Target, Cmr5 (CRISPR type III-B/RAMP module-associated protein; this may be one domain of it): MLRSLEQERAKYAWECIQEVKEEGEELQKNYNSYVKKAPTLIQTNGLPNALAFYYNRRKREKAYELLYKHIADWNQVKRIRGDKEFLLWIVEDASSMDVFQVTGEVIALLNWMKRFAEAELKGEET
Starting binder, a 65-residue minibinder: DNETREKIARYAQKISILVMILVDELDGLSDIDDPEERRIKIERAIQRIAKLLEKLLRELKKLSQ

A model of the two together, with the target as the first chain:
């Protein structure tokens, strides 16, 4: 059965959120907060700066490591980027058009991810 | 002009990312116990970063012309 791109995007986003759901409550709350802010961060600062922000913090917070990994491992991103590490590819190989196309793929994915994160992950209670 | 400003901003961004990657790689290399493995990986990181930085600086130089 052929899947639409939107179905593939939703399926992958769901799988990413289920992976996070197996983590502790603190990590879930942090990931949930970060993924909800991610589309705005990318739209205001650009994808390269957003990725650098997550990458720089990945060793100190697993939530940032997972968010970076989930974005980097998305098949529609890898189709354009290949197997090179994401930030290195941006610096070394990517054209402005490549970054533009990848940014669109990432934002579309993140819109699904934040909706599933809100539904499935622990968050701050008001 | 806006096009030139955007190009300068993009090269500045790439340089910042490159420096961040180098710092991160050097920090990770401090955890390697084998001195020979550590030495080889330091050399490779320096060579890669220097090559990429040289390329970026050449592109910036074109903007000054």
């Amino acid at each position: 059965m052929l899947r639409s791109l939107e179905q593939e995007r939703a399926k992958y986003a769901w799988e990413c959120i289920q992976e996070v759901k197996e983590e502790g409550e603190e990590l879930q709350k942090n990931y949930n907060s970060y993924v909800k802010k991610a589309p705005t961060l990318i739209q205001t600062n650009g994808l390269p700066n957003a990725l650098a922000f997550y990458y720089n913090r990945r060793k100190r917070e697993k939530a940032y490591e997972l968010l970076y990994k989930h974005i980097a491992d998305w098949n529609q991103v890898k189709r354009i980027r290949g197997d090179k590490e994401f930030l290195l590819w941006i610096v070394e190989d990517a054209s402005s058009m490549d970054v533009f196309q990848v940014t669109g793929e990432v934002i579309a994915l993140l819109n699904w991810m934040k909706r599933f994160a809100e539904a499935e992950l622990k968050g701050e209670e008001t | 002009d806006n096009e030139t400003r955007e190009k300068i901003a993009r090269y500045a961004q790439k340089i910042s990312i490159l420096v961040m990657i180098l710092v991160d790689e050097l920090d990770g290399l401090s955890d390697i116990d084998d001195p020979e493995e550590r030495r080889i990986k330091i050399e490779r990181a320096i060579q890669r970063i220097a090559k990429l930085l040289e390329k970026l600086l050449r592109e910036l130089k074109k903007l000054s012309q």

Cmr5 is a small subunit of a type III-B CRISPR effector complex. The structures and the outcomes below all come from computation, not the bench, so any of them could be mistaken.

The site has a greasy part (P48, A52, L87, L88, I90, V91, V99), an aromatic (Y55), a basic pair (R58, K59) and an acidic pair (E92, D93), with A94 and S95 in a loop. In the starting model, binder helix 1 did most of the work. I17 sat on P48, L87 and V91, K14 and L18 on V91, I21 on L87, and M20 on A52, Y55 and N56. Q13 hydrogen-bonded to N49, and D24 paired with R58 and K59 while also touching Y55. Helix 2 added R48 on L88 and L52 and K55 at E92.

The first design carried D27→E, on helix 1. D27 had only grazed target K59. The substitution was predicted to strengthen binding, and it became the baseline. E27 made no steady contact of its own. Binder R48 gained a salt bridge with E92 while L52 lost its contact there, so the link between the substitution and the gain is unclear.

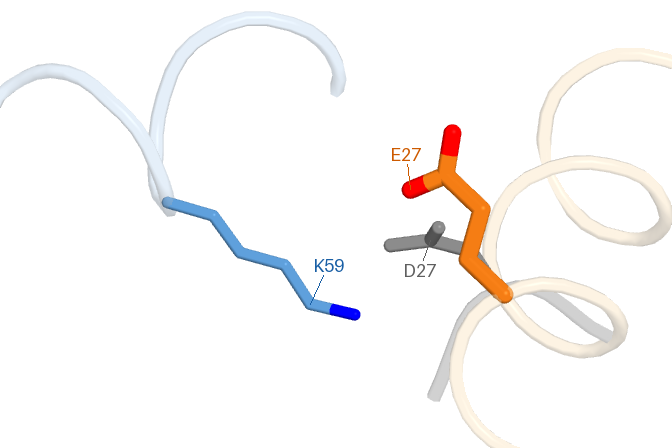
D27→E on the binder, with the old side chain in gray, the new one in orange and target K59 in blue. Dashes in these pictures mark polar contacts in a single prediction; the discussion ignores those that don't recur across predictions.

Next came three helix 1 substitutions together: Q13→M, M20→V and D24→S. Q13 had bonded to N49, M20 had covered A52, Y55 and N56, and D24 had paired with R58 and K59. This design was predicted to weaken binding, and the baseline stayed put. M13 packed on P48 and I90, V20 reached only A52, and S24 kept Y55 and a hydrogen bond to R58. Losing the negative charge opposite two basic residues may have hurt, but the trio can't be separated.

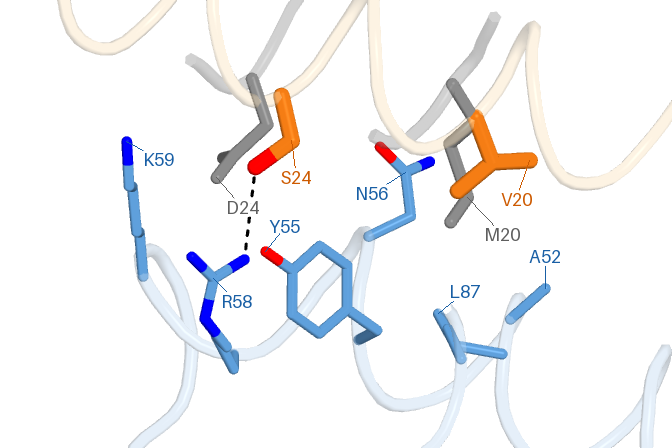
M20→V and D24→S, with target A52, Y55, N56, R58, K59 and L87.

R48→K was tried alone on helix 2, where R48 packed on L88 and E92 and held a salt bridge with E92. Binding was predicted to be impaired, so R48 stayed. K48 kept the positive charge but found no steady partner, and I21 also let go of L87. Lost contact with E92 is a likely reason.

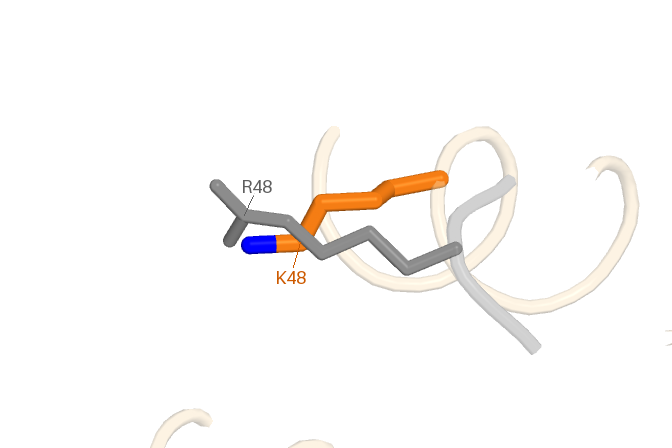
R48→K, with the old binder laid onto the new pose and no target residue close enough to draw.

Another design paired V23→K on helix 1 with K55→R on helix 2. Neither old residue had a steady contact in the baseline model. The pair was predicted to improve binding and was carried forward. K23 still touched nothing steadily, R55 only brushed E92, and D24 even lost its contacts with Y55. The contacts don't account for this gain.

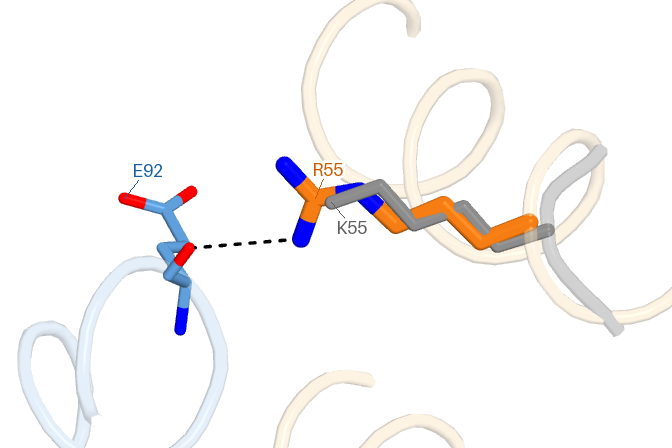
K55→R, with target E92.

M20→V then came back by itself. M20 was packing on A52, Y55 and N56. The swap was predicted to weaken binding, and the baseline kept M20. V20 touched only Y55, although D24 regained its hydrogen bond and packing there. The shorter side chain covered less of the target, which may explain the loss in this background.

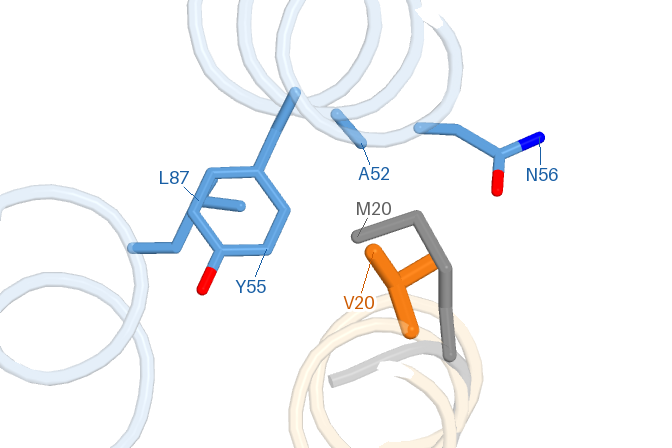
M20→V, with target A52, Y55, N56 and L87.

E6→A tested a helix 1 residue with no steady target contact. Predicted binding was essentially unchanged, and the substitution was not kept. A6 touched nothing either, which fits a position outside the interface.

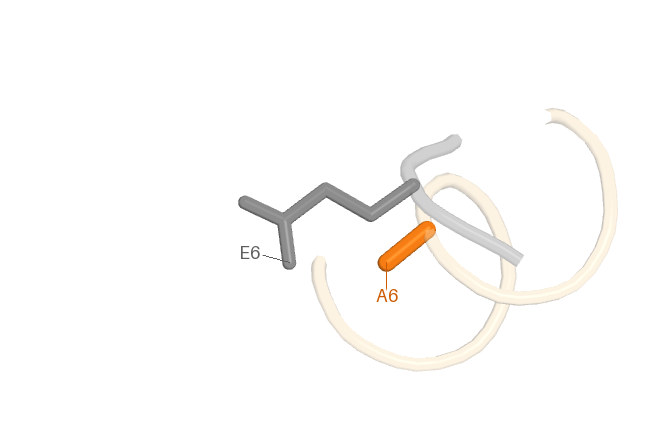
E6→A, with no target residue close enough to draw.

R48→W returned to the helix 2 arginine, still on L88 and E92 with its salt bridge. It was predicted to weaken binding severely, and R48 stayed. The model gave no trustworthy placement for W48, so there are no new contacts to read. Tryptophan is bulky and has no positive charge to offer E92, a plausible cause.

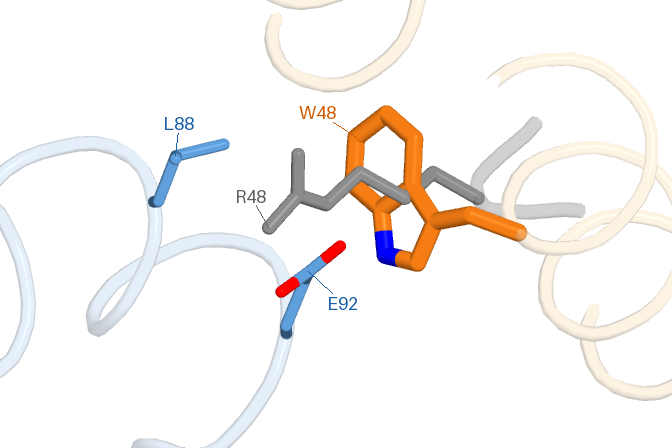
R48→W, laid onto the earlier design's pose, with target L88 and E92.

Q13→D and K14→E were made together on helix 1. Q13 bonded to N49, and K14 packed on V91. The double substitution was predicted to impair binding badly and was dropped. Its pose was too uncertain to interpret. Two new acids on a helix facing a site that includes E92 and D93 may have been repelled, though neither was tested alone.

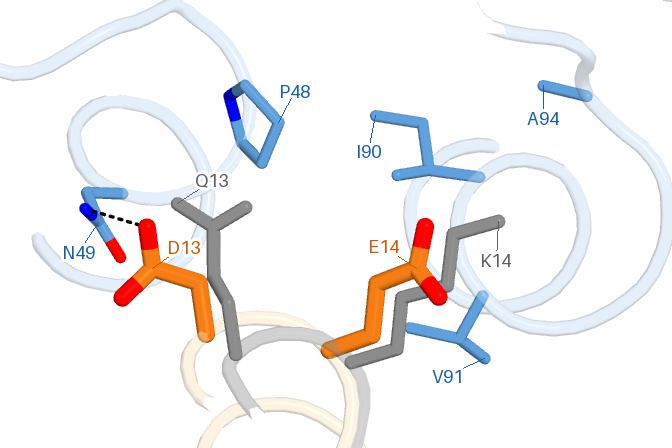
Q13→D and K14→E, with target P48, N49, I90, V91 and A94.

The following design combined R10→Y, M20→H and D24→E, all on helix 1. R10 hydrogen-bonded to S96, M20 covered A52, Y55 and N56, and D24 paired with R58 and K59. Binding was predicted to be far weaker, and the baseline held. With no reliable pose, the damage can't be assigned to any one of the three.

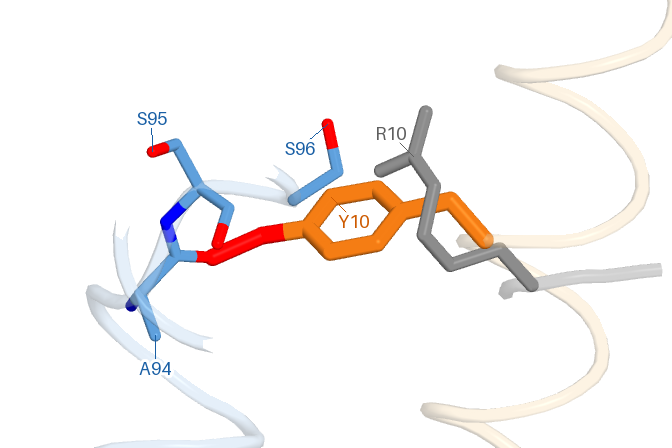
R10→Y, with target A94, S95 and S96.

R10→F, Q13→M and S64→L came as another trio. R10 still bonded to S96 and Q13 to N49, while S64, on helix 2, had no steady contact. This design was predicted to strengthen binding and became the baseline. F10 packed on A94, S95, S96 and V99, and M13 on P48 and I90. K14 gained hydrogen bonds to the backbone of I90 and V91, while R48 lost its salt bridge with E92. Two larger greasy contacts are a reasonable explanation, but the credit stays shared, and L64 touched nothing steadily.

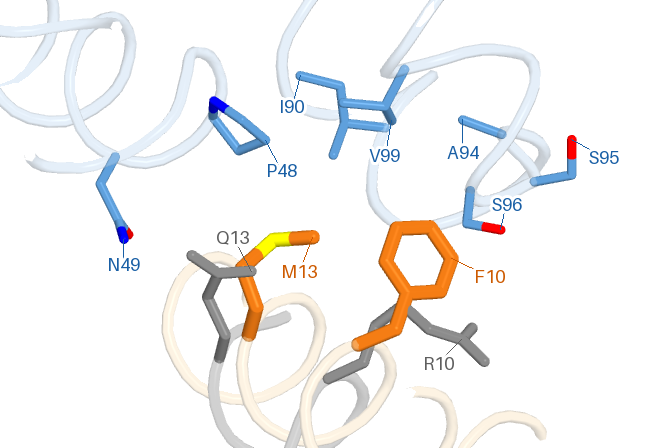
R10→F and Q13→M, with target P48, N49, I90, A94, S95, S96 and V99.

L18→T, G28→F and L52→F were then combined. L18 packed on V91, G28 barely met K59, and L52, on helix 2, rested on E92. The result was predicted to weaken binding drastically, and none was kept. T18 hardly reached V91, while F28 packed on K59 and F52 stayed on E92. A smaller, more polar residue at 18 is one suspect among three.

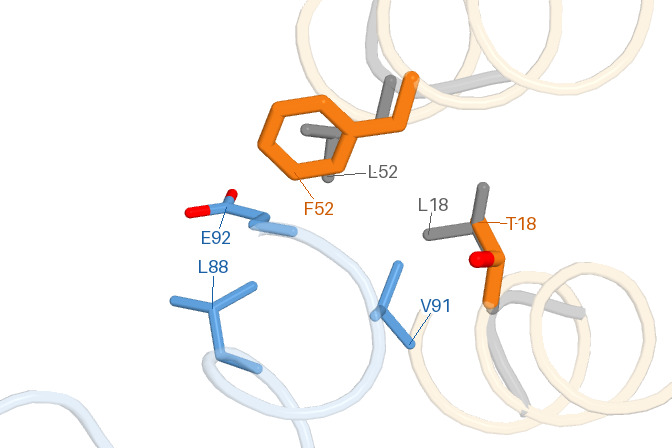
L18→T and L52→F, with target L88, V91 and E92.

F10→D and K14→F followed on helix 1. F10 covered A94, S95, S96 and V99, and K14 packed on V91 with hydrogen bonds to the backbone of I90, V91 and A94. Together they were predicted to impair binding severely, so both old residues stayed. The pose was unreliable. The design traded a greasy residue for an acid and removed a positive charge near E92 and D93, either of which could have cost it.

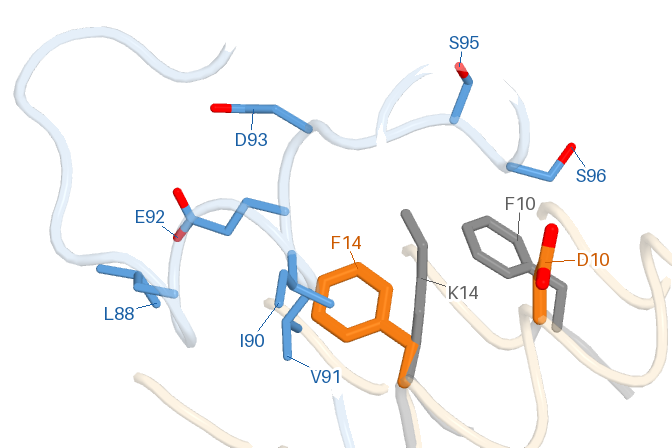
F10→D and K14→F, laid onto the earlier design's pose, with target L88, I90, V91, E92, D93, S95 and S96.

L52→I was a single helix 2 substitution at a residue packing on E92. It was predicted to improve binding and joined the baseline. I52 kept that same contact, and D24 regained its salt bridge with K59. Leucine and isoleucine are equal in size and greasiness, so the contacts offer only a partial explanation.

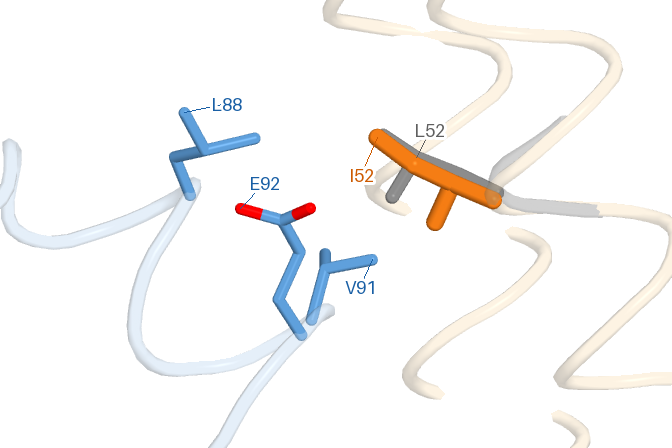
L52→I, with target L88, V91 and E92.

L18→Q was tried alone, replacing the leucine that packed on V91. Binding was predicted to fall sharply, and L18 remained. Q18 still packed on V91, and R48 even regained contact with L88 and E92, though I52 lost its own with E92. The likely problem is a polar side chain against greasy V91.

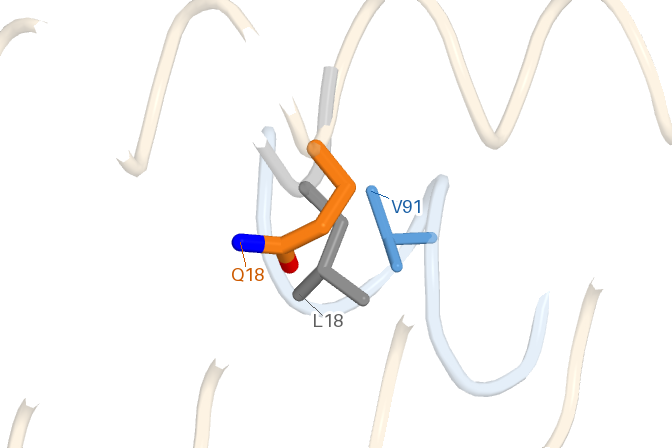
L18→Q, with target V91.

K14→L on helix 1 was paired with L56→M on helix 2. K14 had its packing on V91 and its backbone hydrogen bonds, while L56 just reached V91. The pair was predicted to weaken binding greatly and was not kept. L14 packed on I90 but could make no side-chain hydrogen bonds, and D24 lost K59. M56 did pack on V91. Losing the lysine's polar contacts is the likelier cause, though the two were never separated.

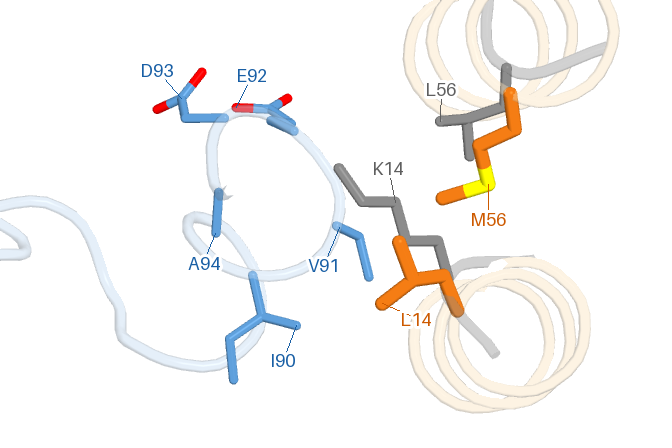
K14→L and L56→M, with target I90, V91, E92, D93 and A94.

D24→E, I52→A and R55→Q came next. D24 touched Y55 and paired with R58 and K59, I52 packed on E92, and R55 hydrogen-bonded to the backbone of E92. Predicted binding dropped steeply, and the baseline was unchanged. E24 kept Y55 and R58 but lost K59, A52 on the binder barely met E92, and Q55 met nothing steadily. All three positions lost contact, so the blame is shared.

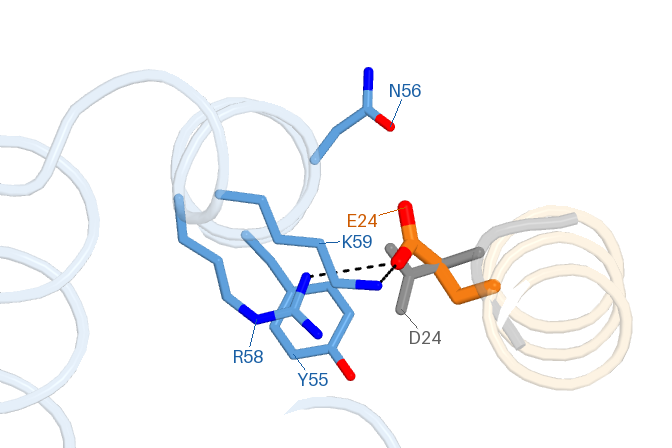
D24→E, with target Y55, N56, R58 and K59.

I17→E and L18→F changed neighbors on helix 1. I17 packed on P48, L87 and V91, and L18 on V91. This design was predicted to be much the weaker binder, and both originals stayed. No dependable pose came out. A charged residue placed against three greasy ones is a likely culprit, but F18 was not tested separately.

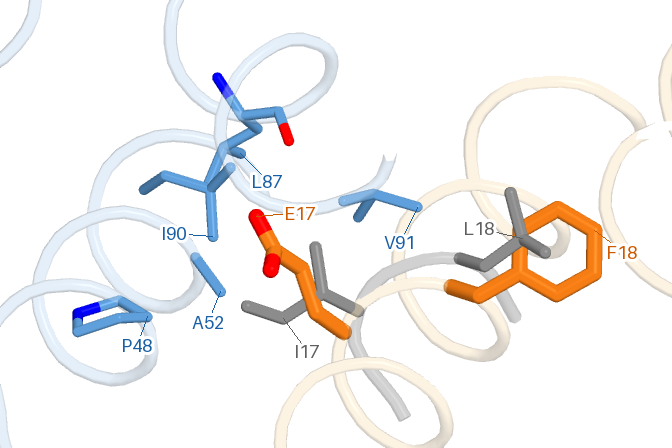
I17→E and L18→F, laid onto the earlier design's pose, with target P48, A52, L87, I90 and V91.

M20→V appeared once more, now with S30→A. M20 packed on A52 and Y55, and S30, also on helix 1, had no steady contact. This time binding was predicted to improve, and both were carried forward. V20 kept only A52, and A30 touched nothing, but I21 added L88, K23 hydrogen-bonded to N56, and D24 to Y55. Those neighbors may have compensated for the shorter side chain. Whether the altered background or S30→A reversed the earlier result is unknown.

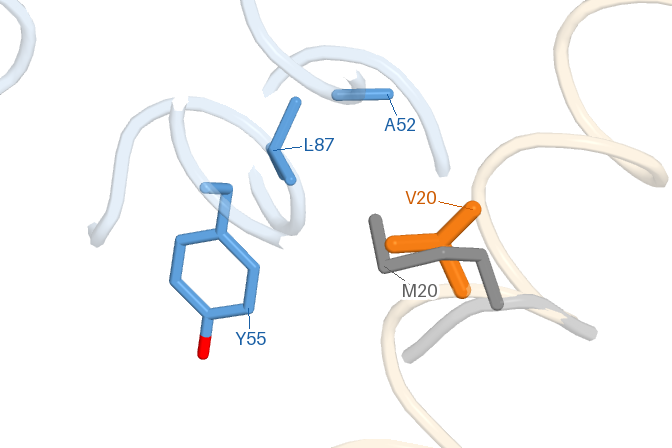
M20→V, with target A52, Y55 and L87.

That last baseline is the best design overall, predicted to bind far more strongly than the start: DNETREKIAFYAMKISILVVILKDELEGLADIDDPEERRIKIERAIQRIAKILERLLRELKKLLQ

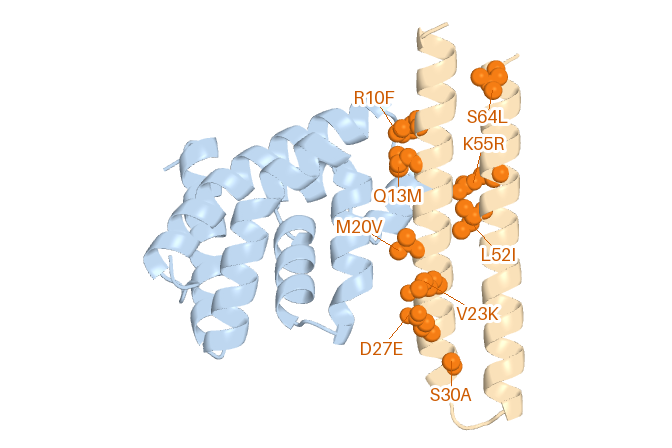
The whole final complex, with the target in pale blue, the binder in pale orange and the side chains that differ from the start as orange spheres.

So what does this target want? The predictions favor a greasy stripe on helix 1. I17 and L18 should stay greasy against P48, L87 and V91: L18→Q failed alone, and every other change at these two failed in company. F10 and M13 extend the stripe to V99, P48 and I90, while acids at either position went with large predicted losses.

K14 is best left as lysine, since it combines packing on V91 with hydrogen bonds to the nearby backbone. Acidic, aromatic and greasy replacements all came out far worse, though always alongside another substitution. D24 suits the R58/K59 pair and Y55, and neither serine nor glutamate helped in the combinations tried.

On helix 2, isoleucine is favored at 52, and arginine at 55 can reach the backbone of E92. R48 tolerated neither lysine nor tryptophan, even though it has no steady contact in the final model. Position 20 depends on context, with valine losing in one background and winning in another. Above all, the predictions warn against polar or acidic residues facing V91 and its greasy neighbors.